The target is the antitoxin Xre/MbcA/ParS-like toxin-binding domain-containing protein from Xanthomonadaceae.

Target sequence: MKYGIVRQIANLAFQLDDNPEHVYRWITDEHVPALGDRRPIELIWEDQGELVLSFLSDLIGRNAPSTASSAGCDHSKRVSSPDIPQTQRAPSLA

Starting nanobody (both chains numbered sequentially): QVQLVESGGGVVQTGDSLMLSCTVSGHISSISNMGWFRQTPRKQREFVAAILELFDGTIYGNSVKGRFTVSRDNAKNMVYLRMNSLKPEDTAVYFCAVSESLSGAIRNPDIWDYWGQGTQVTVSS

Co-folded model of the target and the binder:
């Protein structure tokens, strides 16, 4: 279901950015280096929306405040840069 | 092939509420956005609100945020604009629009494919 995959992608993207316009622009217009410099909407059209889901799931895992990362204030400032690979986060979906 | 008909416009007083309706008929793609623009004489159409098909998200123009609500009824193929706390500067012709192009430039009237003929809203002081 193409409709279902788009909604799942949007729901994950909303965990990173709760602005509907930012999420919409990201899905339709943003070329994502980690996805082969493709736009999420292109992957969805080609029945490869699961790649977009995996990308977002990974970003959410890295950015989630976690009790296991309680030193996150200091460490996450420095760690968010080095722990994010050359693969870019969604550009803050902004 | 797509037709849009706005209704619900009229003359109201400052502070009043008004709801506009737009009936969408004809064949549109399953992925489309529906929205509202407004225009005063000698100005370009101003973005008011949109509801995004991809995830039912809503986007509002800065001047109406917090006062207007866009919604849709998929069973009736209608889109609504609830306008609360109306001000004289909300006086305009309001247009319903549909976009089948999935461009991120949602605030730009040029990416919208189908337009209604408009309904006048006049807000007296």
């Amino acid at each position: 279901m193409k409709y279902g995959i788009v909604r799942q992608i949007a729901n994950l993207a909303f965990q990173l950015d709760d602005n509907p316009e930012h999420v919409y622009r990201w899905i339709t217009d943003e070329h994502v280096p980690a996805l082969g410099d493709r736009r999420p909407i292109e992957l969805i059209w080609e029945d490869q929306g699961e790649l977009v889901l995996s990308f977002l799931s990974d970003l959410i895992g890295r950015n989630a405040p976690s009790t296991a990362s309680s030193a996150g204030c200091d460490h996450s400032k420095r760690v968010s840069s080095p722990d994010i690979p050359q693969t870019q986060r969604a550009p803050s979906l902004a | 092939q797509v037709q849009l008909v706005e209704s619900g416009g009229g003359v109201v007083q400052t502070g009043d509420s008004l709801m506009l309706s737009c009936t969408v008929s004809g064949h549109i793609s399953s992925i489309s956005n529906m929205g509202w623009f407004r225009q005063t004489p000698r100005k370009q159409r101003e973005f008011v609100a949109a509801i995004l098909e991809l995830f039912d998200g809503t986007i509002y123009g800065n001047s109406v945020k917090g006062r207007f609500t866009v919604s849709r009824d998929n069973a009736k193929n209608m889109v609504y604009l609830r306008m609360n706390s109306l001000k004289p500067e909300d006086t305009a012709v309001y247009f319903c629009a549909v976009s089948e192009s999935l461009s991120g430039a949602i605030r730009n009237p040029d990416i919208w494919d189908y337009w209604g003929q408009g309904t006048q809203v006049t807000v007296s002081s």

All structures and binding effects here were computed, and none is an experimental finding.

## Mutant 1: I106V

With I106V in the binder's CDR3, predicted affinity was lower than for the starting baseline. Ile106 had rested against target Tyr24, and valine is one carbon shorter. That may have loosened the contact, but the mutant could not be placed reliably enough to tell.

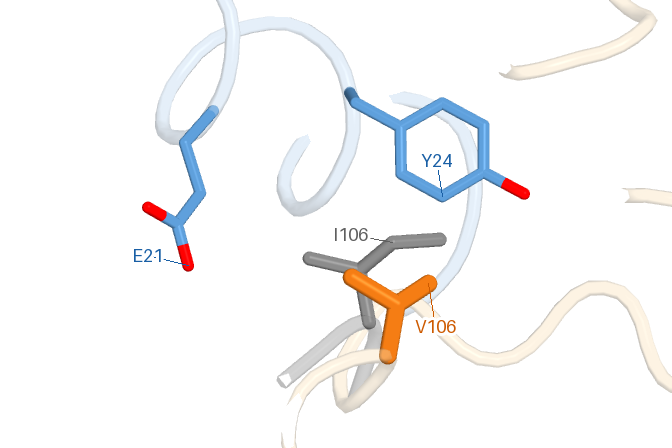
I106V near target Glu21 and Tyr24, with the old side chain gray, the new one orange and target residues blue. Dashes in these pictures mark polar contacts in a single prediction; the text follows the consensus of the predictions, so the two can differ.

## Mutant 2: I59R

The CDR2 change I59R was predicted to diminish binding greatly. Ile59 had lain against target Glu21, so arginine might seem a natural partner, yet no dependable binding mode emerged. Possibly the long, charged side chain had no room to pair up.

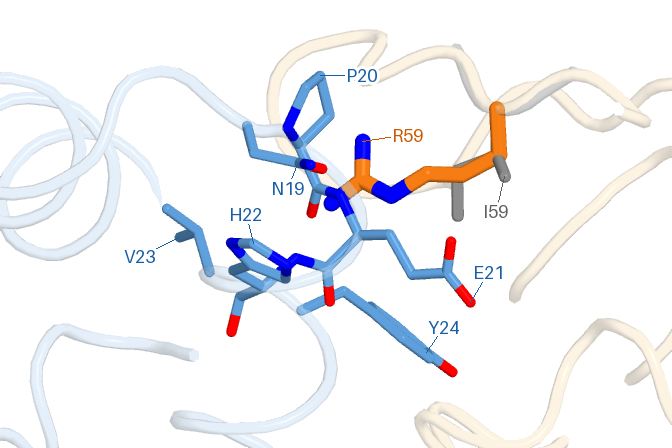
I59R laid onto the earlier pose, near target Pro20, Glu21 and Tyr24.

## Mutant 3: F55I

Predicted affinity increased greatly with F55I in CDR2, and this became the baseline. Phe55 had contacted target Ala10, Phe14, Pro20, Val23 and Tyr24, and isoleucine kept all but Phe14. Binder Glu53 and Leu54 gained backbone hydrogen bonds with target Arg7, and Leu54 reached target Tyr3, while CDR3 lost backbone bonds to target Tyr24 and Thr28. The smaller hydrophobic side chain probably let CDR2 settle better against the helices.

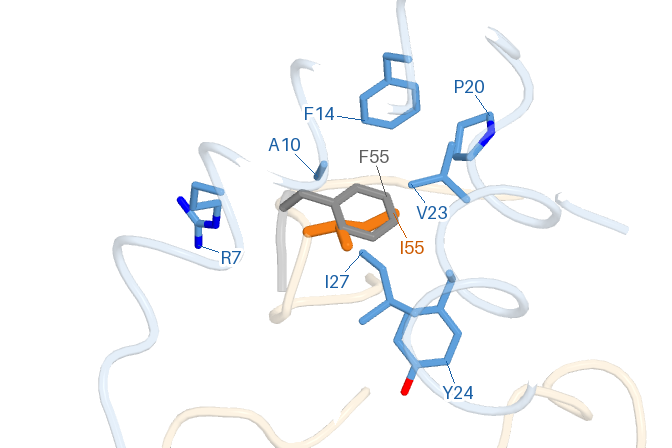
F55I among target Ala10, Phe14, Pro20, Val23 and Tyr24.

## Mutant 4: R107Y

R107Y in CDR3 gave lower predicted affinity than the new baseline. Tyrosine still touched target Glu21, but a hydrogen bond replaced arginine's salt bridge. Binder Leu54 also gained contact with target Ile41 and lost its backbone bond to target Arg7. The missing charge pair is a likely cause.

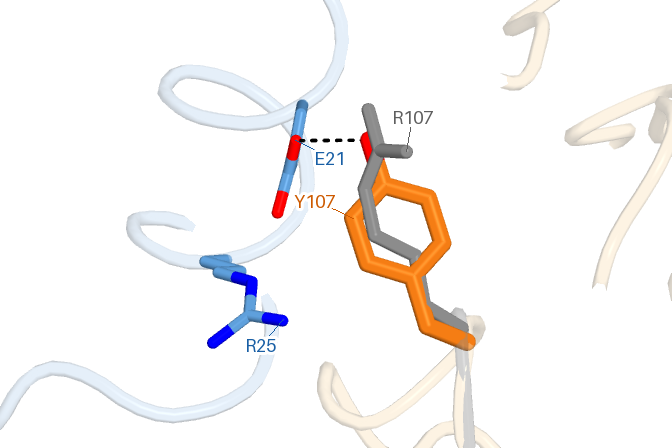
R107Y beside target Glu21 and Arg25.

## Mutant 5: I31R/L54V/S103N

With one change in each CDR, I31R/L54V/S103N decreased predicted affinity. Arg31 kept isoleucine's contact with target Tyr3, and binder position 103 stayed marginal. The shorter Val54 held on to target Val6 but lost Tyr3 and Tyr24, while CDR3 let go of target Trp45 and Asp29. Thinner packing may explain this, though no change was tested alone.

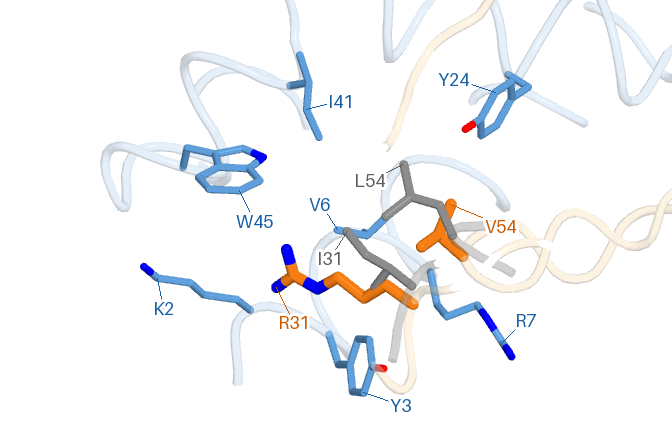
L54V and I31R near target Tyr3, Val6, Arg7 and Tyr24.

## Mutant 6: N33Y

Predicted affinity was much lower with N33Y in CDR1. Asn33 had hydrogen-bonded to target Tyr24, whereas tyrosine only leaned on it. Binder Leu52 gained target Pro20, but the binder's Ile31 and Leu54 lost target Tyr3 and Val6, respectively. The bulky ring seems to have both removed a polar contact and displaced its neighbors.

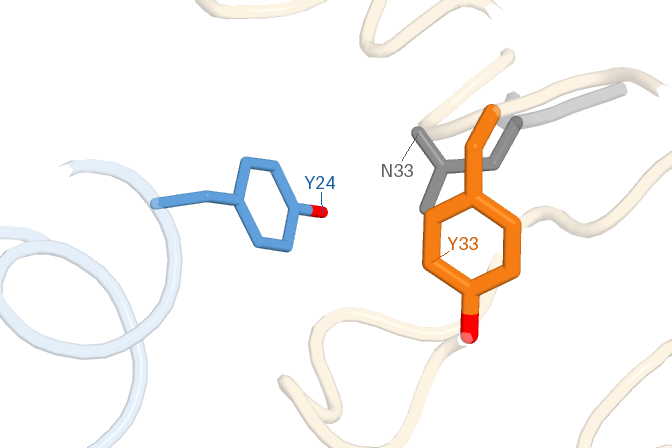
N33Y next to target Tyr24.

## Mutant 7: G104A

G104A in CDR3 left predicted affinity about the same and was not kept. Glycine's backbone hydrogen bonds with target Arg25 and Asp29 gave way to alanine packing against the same residues, apparently an even trade.

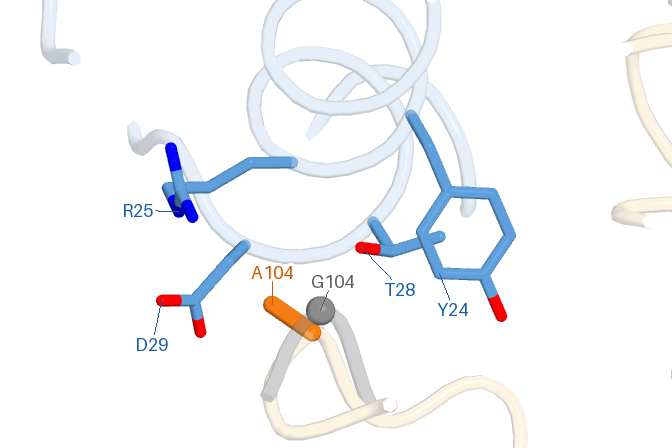
G104A near target Arg25, Thr28 and Asp29.

## Mutant 8: G57S/I106V/I111V

G57S/I106V/I111V was predicted to boost binding, and all three changes joined F55I in the baseline. In CDR2, Ser57 met target Pro20, where glycine had made no lasting contact. In CDR3, Val106 touched target Glu21 as well as Tyr24, Leu102 gained a backbone hydrogen bond with target Thr28, and position 111 stayed off the interface.

I106V alone had lowered predicted affinity in the starting design, so either its context mattered or its companions outweighed it.

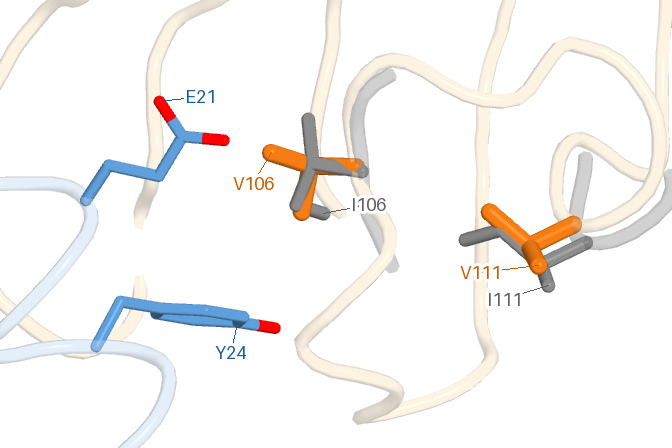
I106V and I111V, with target Glu21 and Tyr24.

## Mutant 9: S30T/L54E/G104D

Against this baseline, S30T/L54E/G104D decreased predicted affinity sharply. Binder position 30 was peripheral. Leu54 had packed against target Val6 and Tyr24, but glutamate only grazed target Val6 and Arg7. Asp104 exchanged glycine's bond to target Asp29 for contacts with target Thr28 and Trp45 and a salt bridge to Arg39, while binder Leu102 lost its hold on that Thr28 and Trp45 pair. Placing charges by hydrophobic surfaces plausibly cost more than the bridge returned.

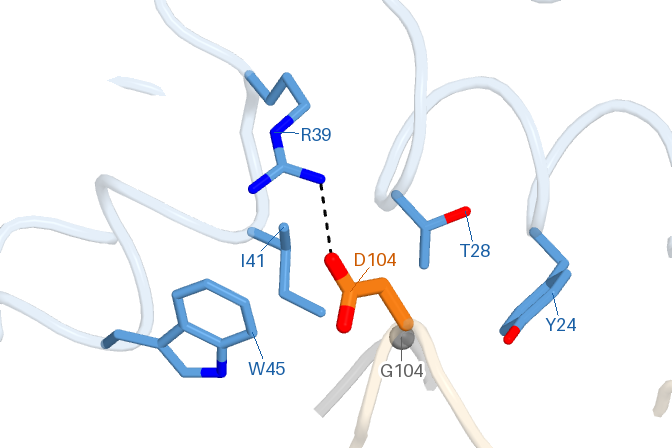
G104D near target Thr28, Arg39 and Trp45, with the old binder laid onto the new pose.

## Mutant 10: G104A

Tried on the updated baseline, G104A again left predicted affinity essentially unchanged. Alanine lay against target Arg25 and Asp29 in place of glycine's backbone bond to Asp29, and binder Val106 lost target Glu21. Glycine stayed.

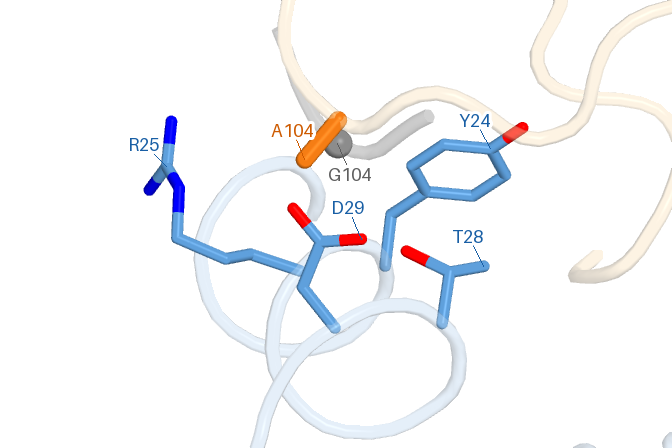
G104A beside target Tyr24, Arg25 and Asp29.

## Mutant 11: I55F

The reversion I55F made predicted affinity much lower. Ile55 had nestled among target Ala10, Pro20, Val23 and Tyr24, and with phenylalanine the binder's placement became uncertain. This mirrored mutant 3 and suggests that the patch suits a compact aliphatic group better than a ring.

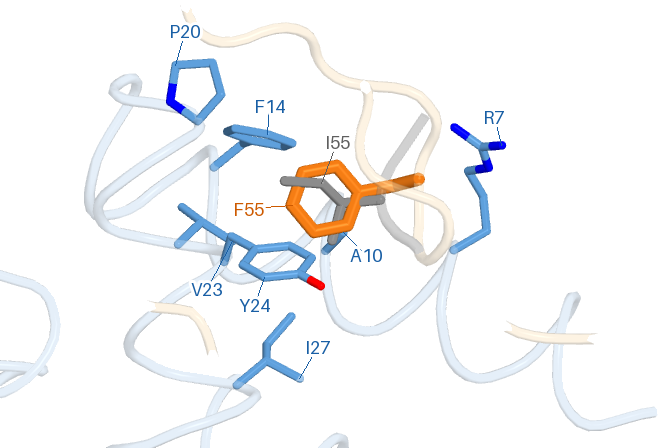
I55F among target Ala10, Phe14, Pro20, Val23 and Tyr24.

## Mutant 12: S101K

Predicted affinity hardly moved with S101K in CDR3, so the baseline stood. Serine and lysine both merely brushed target Tyr24, which may be why the added charge mattered little. Binder Leu102 lost its backbone bond to target Thr28 without evident cost.

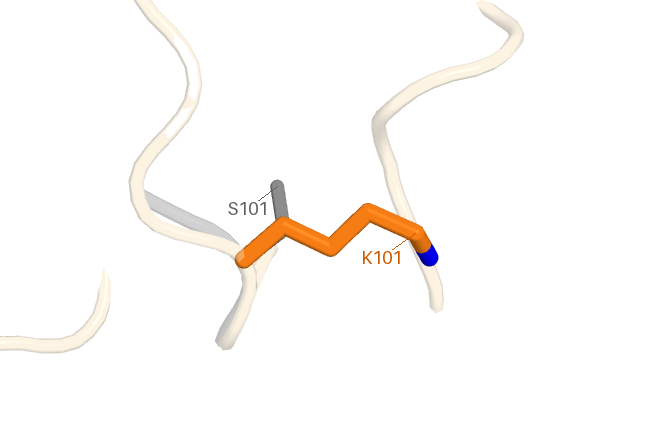
S101K, with no target residue close enough to draw.

## Mutant 13: N33T/L54I/R107K

N33T/L54I/R107K was predicted to diminish binding. Thr33 lacked asparagine's hydrogen bond to target Tyr24, while Ile54 kept leucine's contacts and added target Tyr3, and Lys107 preserved the salt bridge to target Glu21. Binder Glu53 gained a bridge to target Arg7, but the binder's Ile31, Ile55 and Leu102 each lost a contact. The missing bond at 33 would fit mutant 6, although the causes cannot be separated.

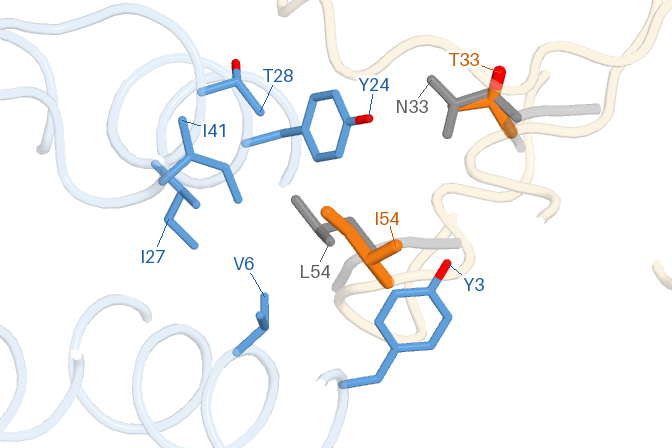
L54I and N33T near target Tyr3, Val6 and Tyr24.

## Mutant 14: I59Y/L102V/R107Y

A large decrease in predicted affinity followed I59Y/L102V/R107Y. Binder Tyr59 and Val102 kept their predecessors' contacts, but Tyr107 lost the salt bridge and scarcely reached target Glu21. CDR2 contacts shifted too, with Ser57 leaving target Pro20. R107Y had already been unfavorable alone, but the contacts do not clearly explain the larger drop.

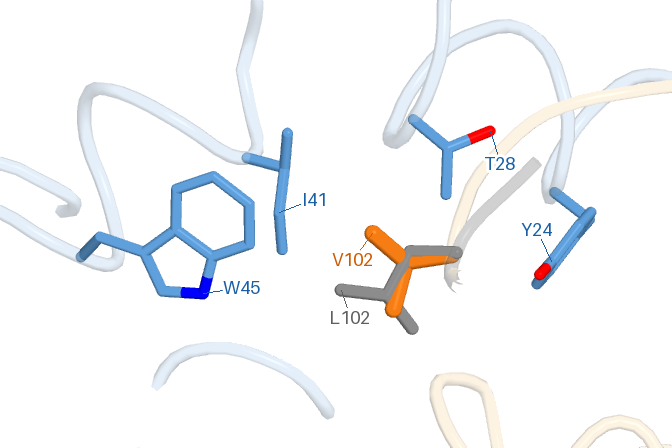
L102V near target Thr28, Ile41 and Trp45.

## Mutant 15: I31G/I55Q/S57L

For I31G/I55Q/S57L, predicted affinity was far lower. No trustworthy complex emerged, leaving only the old contacts to reason from. Glycine removed the side chain that had touched target Tyr3, glutamine made the hydrophobic position 55 polar, and leucine added bulk beside target Pro20. Any of these could have contributed.

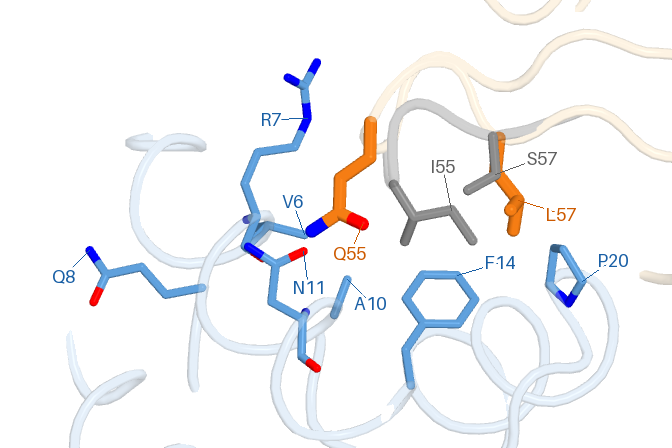
I55Q and S57L laid onto the earlier pose, near target Ala10, Phe14 and Pro20.

## Mutant 16: S101N

S101N made no appreciable difference to predicted affinity and was not carried forward. Serine had only skimmed target Tyr24, and asparagine made no persistent contact. As with lysine, the position appeared tolerant.

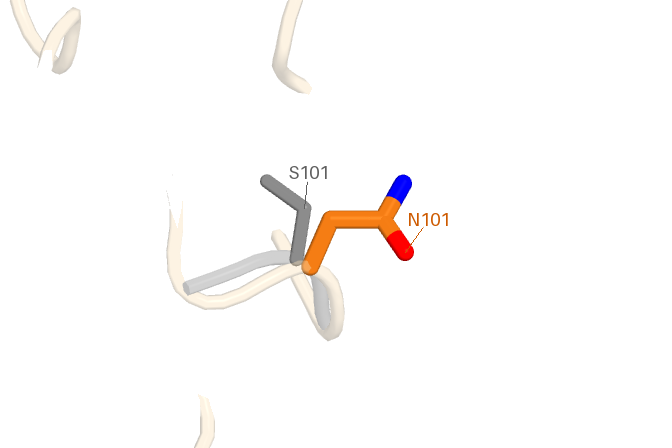
S101N, with the old binder laid onto the new pose and no target residue near enough to draw.

## Mutant 17: L52D

L52D in CDR2 was predicted to diminish binding severely. Leu52 had sat against target Tyr24, and the mutant had no well-defined position on the target. Burying a carboxylate beside that ring would probably mean shedding water with no positive partner to compensate.

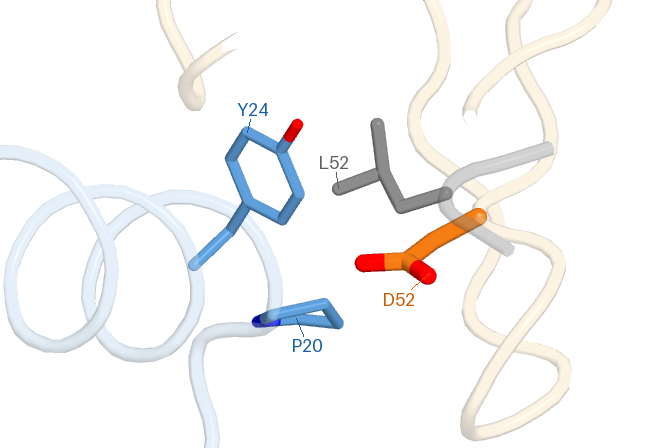
L52D laid onto the earlier pose, beside target Pro20 and Tyr24.

## Mutant 18: L52I/I55F/V111L

Predicted affinity decreased steeply with L52I/I55F/V111L. Binder Ile52 still met target Tyr24, and Leu111 remained out of contact. Phe55 gained target Phe14 and Ile27 but lost Pro20. Binder Asn33 and Leu102 gained packing against target Tyr24, but Leu102 lost target Thr28 and Trp45, and binder Ile31 lost target Tyr3. Given mutant 11, I55F is the likeliest cause, despite its wider reach.

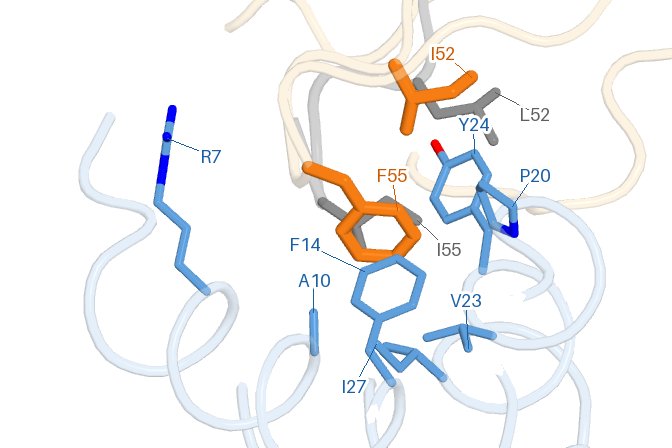
I55F and L52I near target Ala10, Phe14, Tyr24 and Ile27.

## What the predictions favor

The best design was mutant 8, carrying F55I/G57S/I106V/I111V, with a confidently modelled interface and much higher predicted affinity than the start.

Final sequence: QVQLVESGGGVVQTGDSLMLSCTVSGHISSISNMGWFRQTPRKQREFVAAILELIDSTIYGNSVKGRFTVSRDNAKNMVYLRMNSLKPEDTAVYFCAVSESLSGAVRNPDVWDYWGQGTQVTVSS

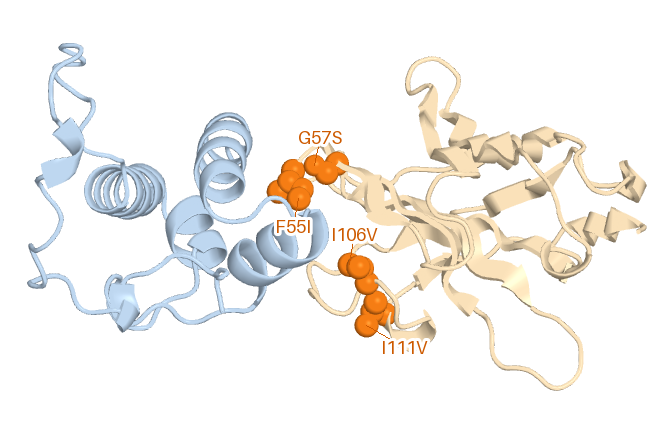
The final complex, with the target pale blue, the binder pale orange and side chains that differ from the start as orange spheres.

The predictions favor a compact hydrophobic CDR2 against the target's helices. The clearest preference is for isoleucine over phenylalanine at binder position 55, facing target Ala10, Pro20, Val23 and Tyr24. Around it, they favor keeping Leu52 and Leu54 against target Tyr24, and Ile59 against target Pro20 and Glu21.

Two polar contacts also appear worth preserving: the hydrogen bond from binder Asn33 to target Tyr24, and a positive side chain at 107 paired with target Glu21. The binder's Ser57, Val106 and Val111 are supported only as a set. Its Ile31, Asp56 and Leu102 contact target Tyr3, Arg7 and Trp45, respectively, but were never changed individually. Binder position 101 tolerated lysine or asparagine, and 104 tolerated alanine.

The predictions argue against tyrosine at binder positions 33 and 107, phenylalanine at 55, and charged replacements at 52, 59 and probably 54.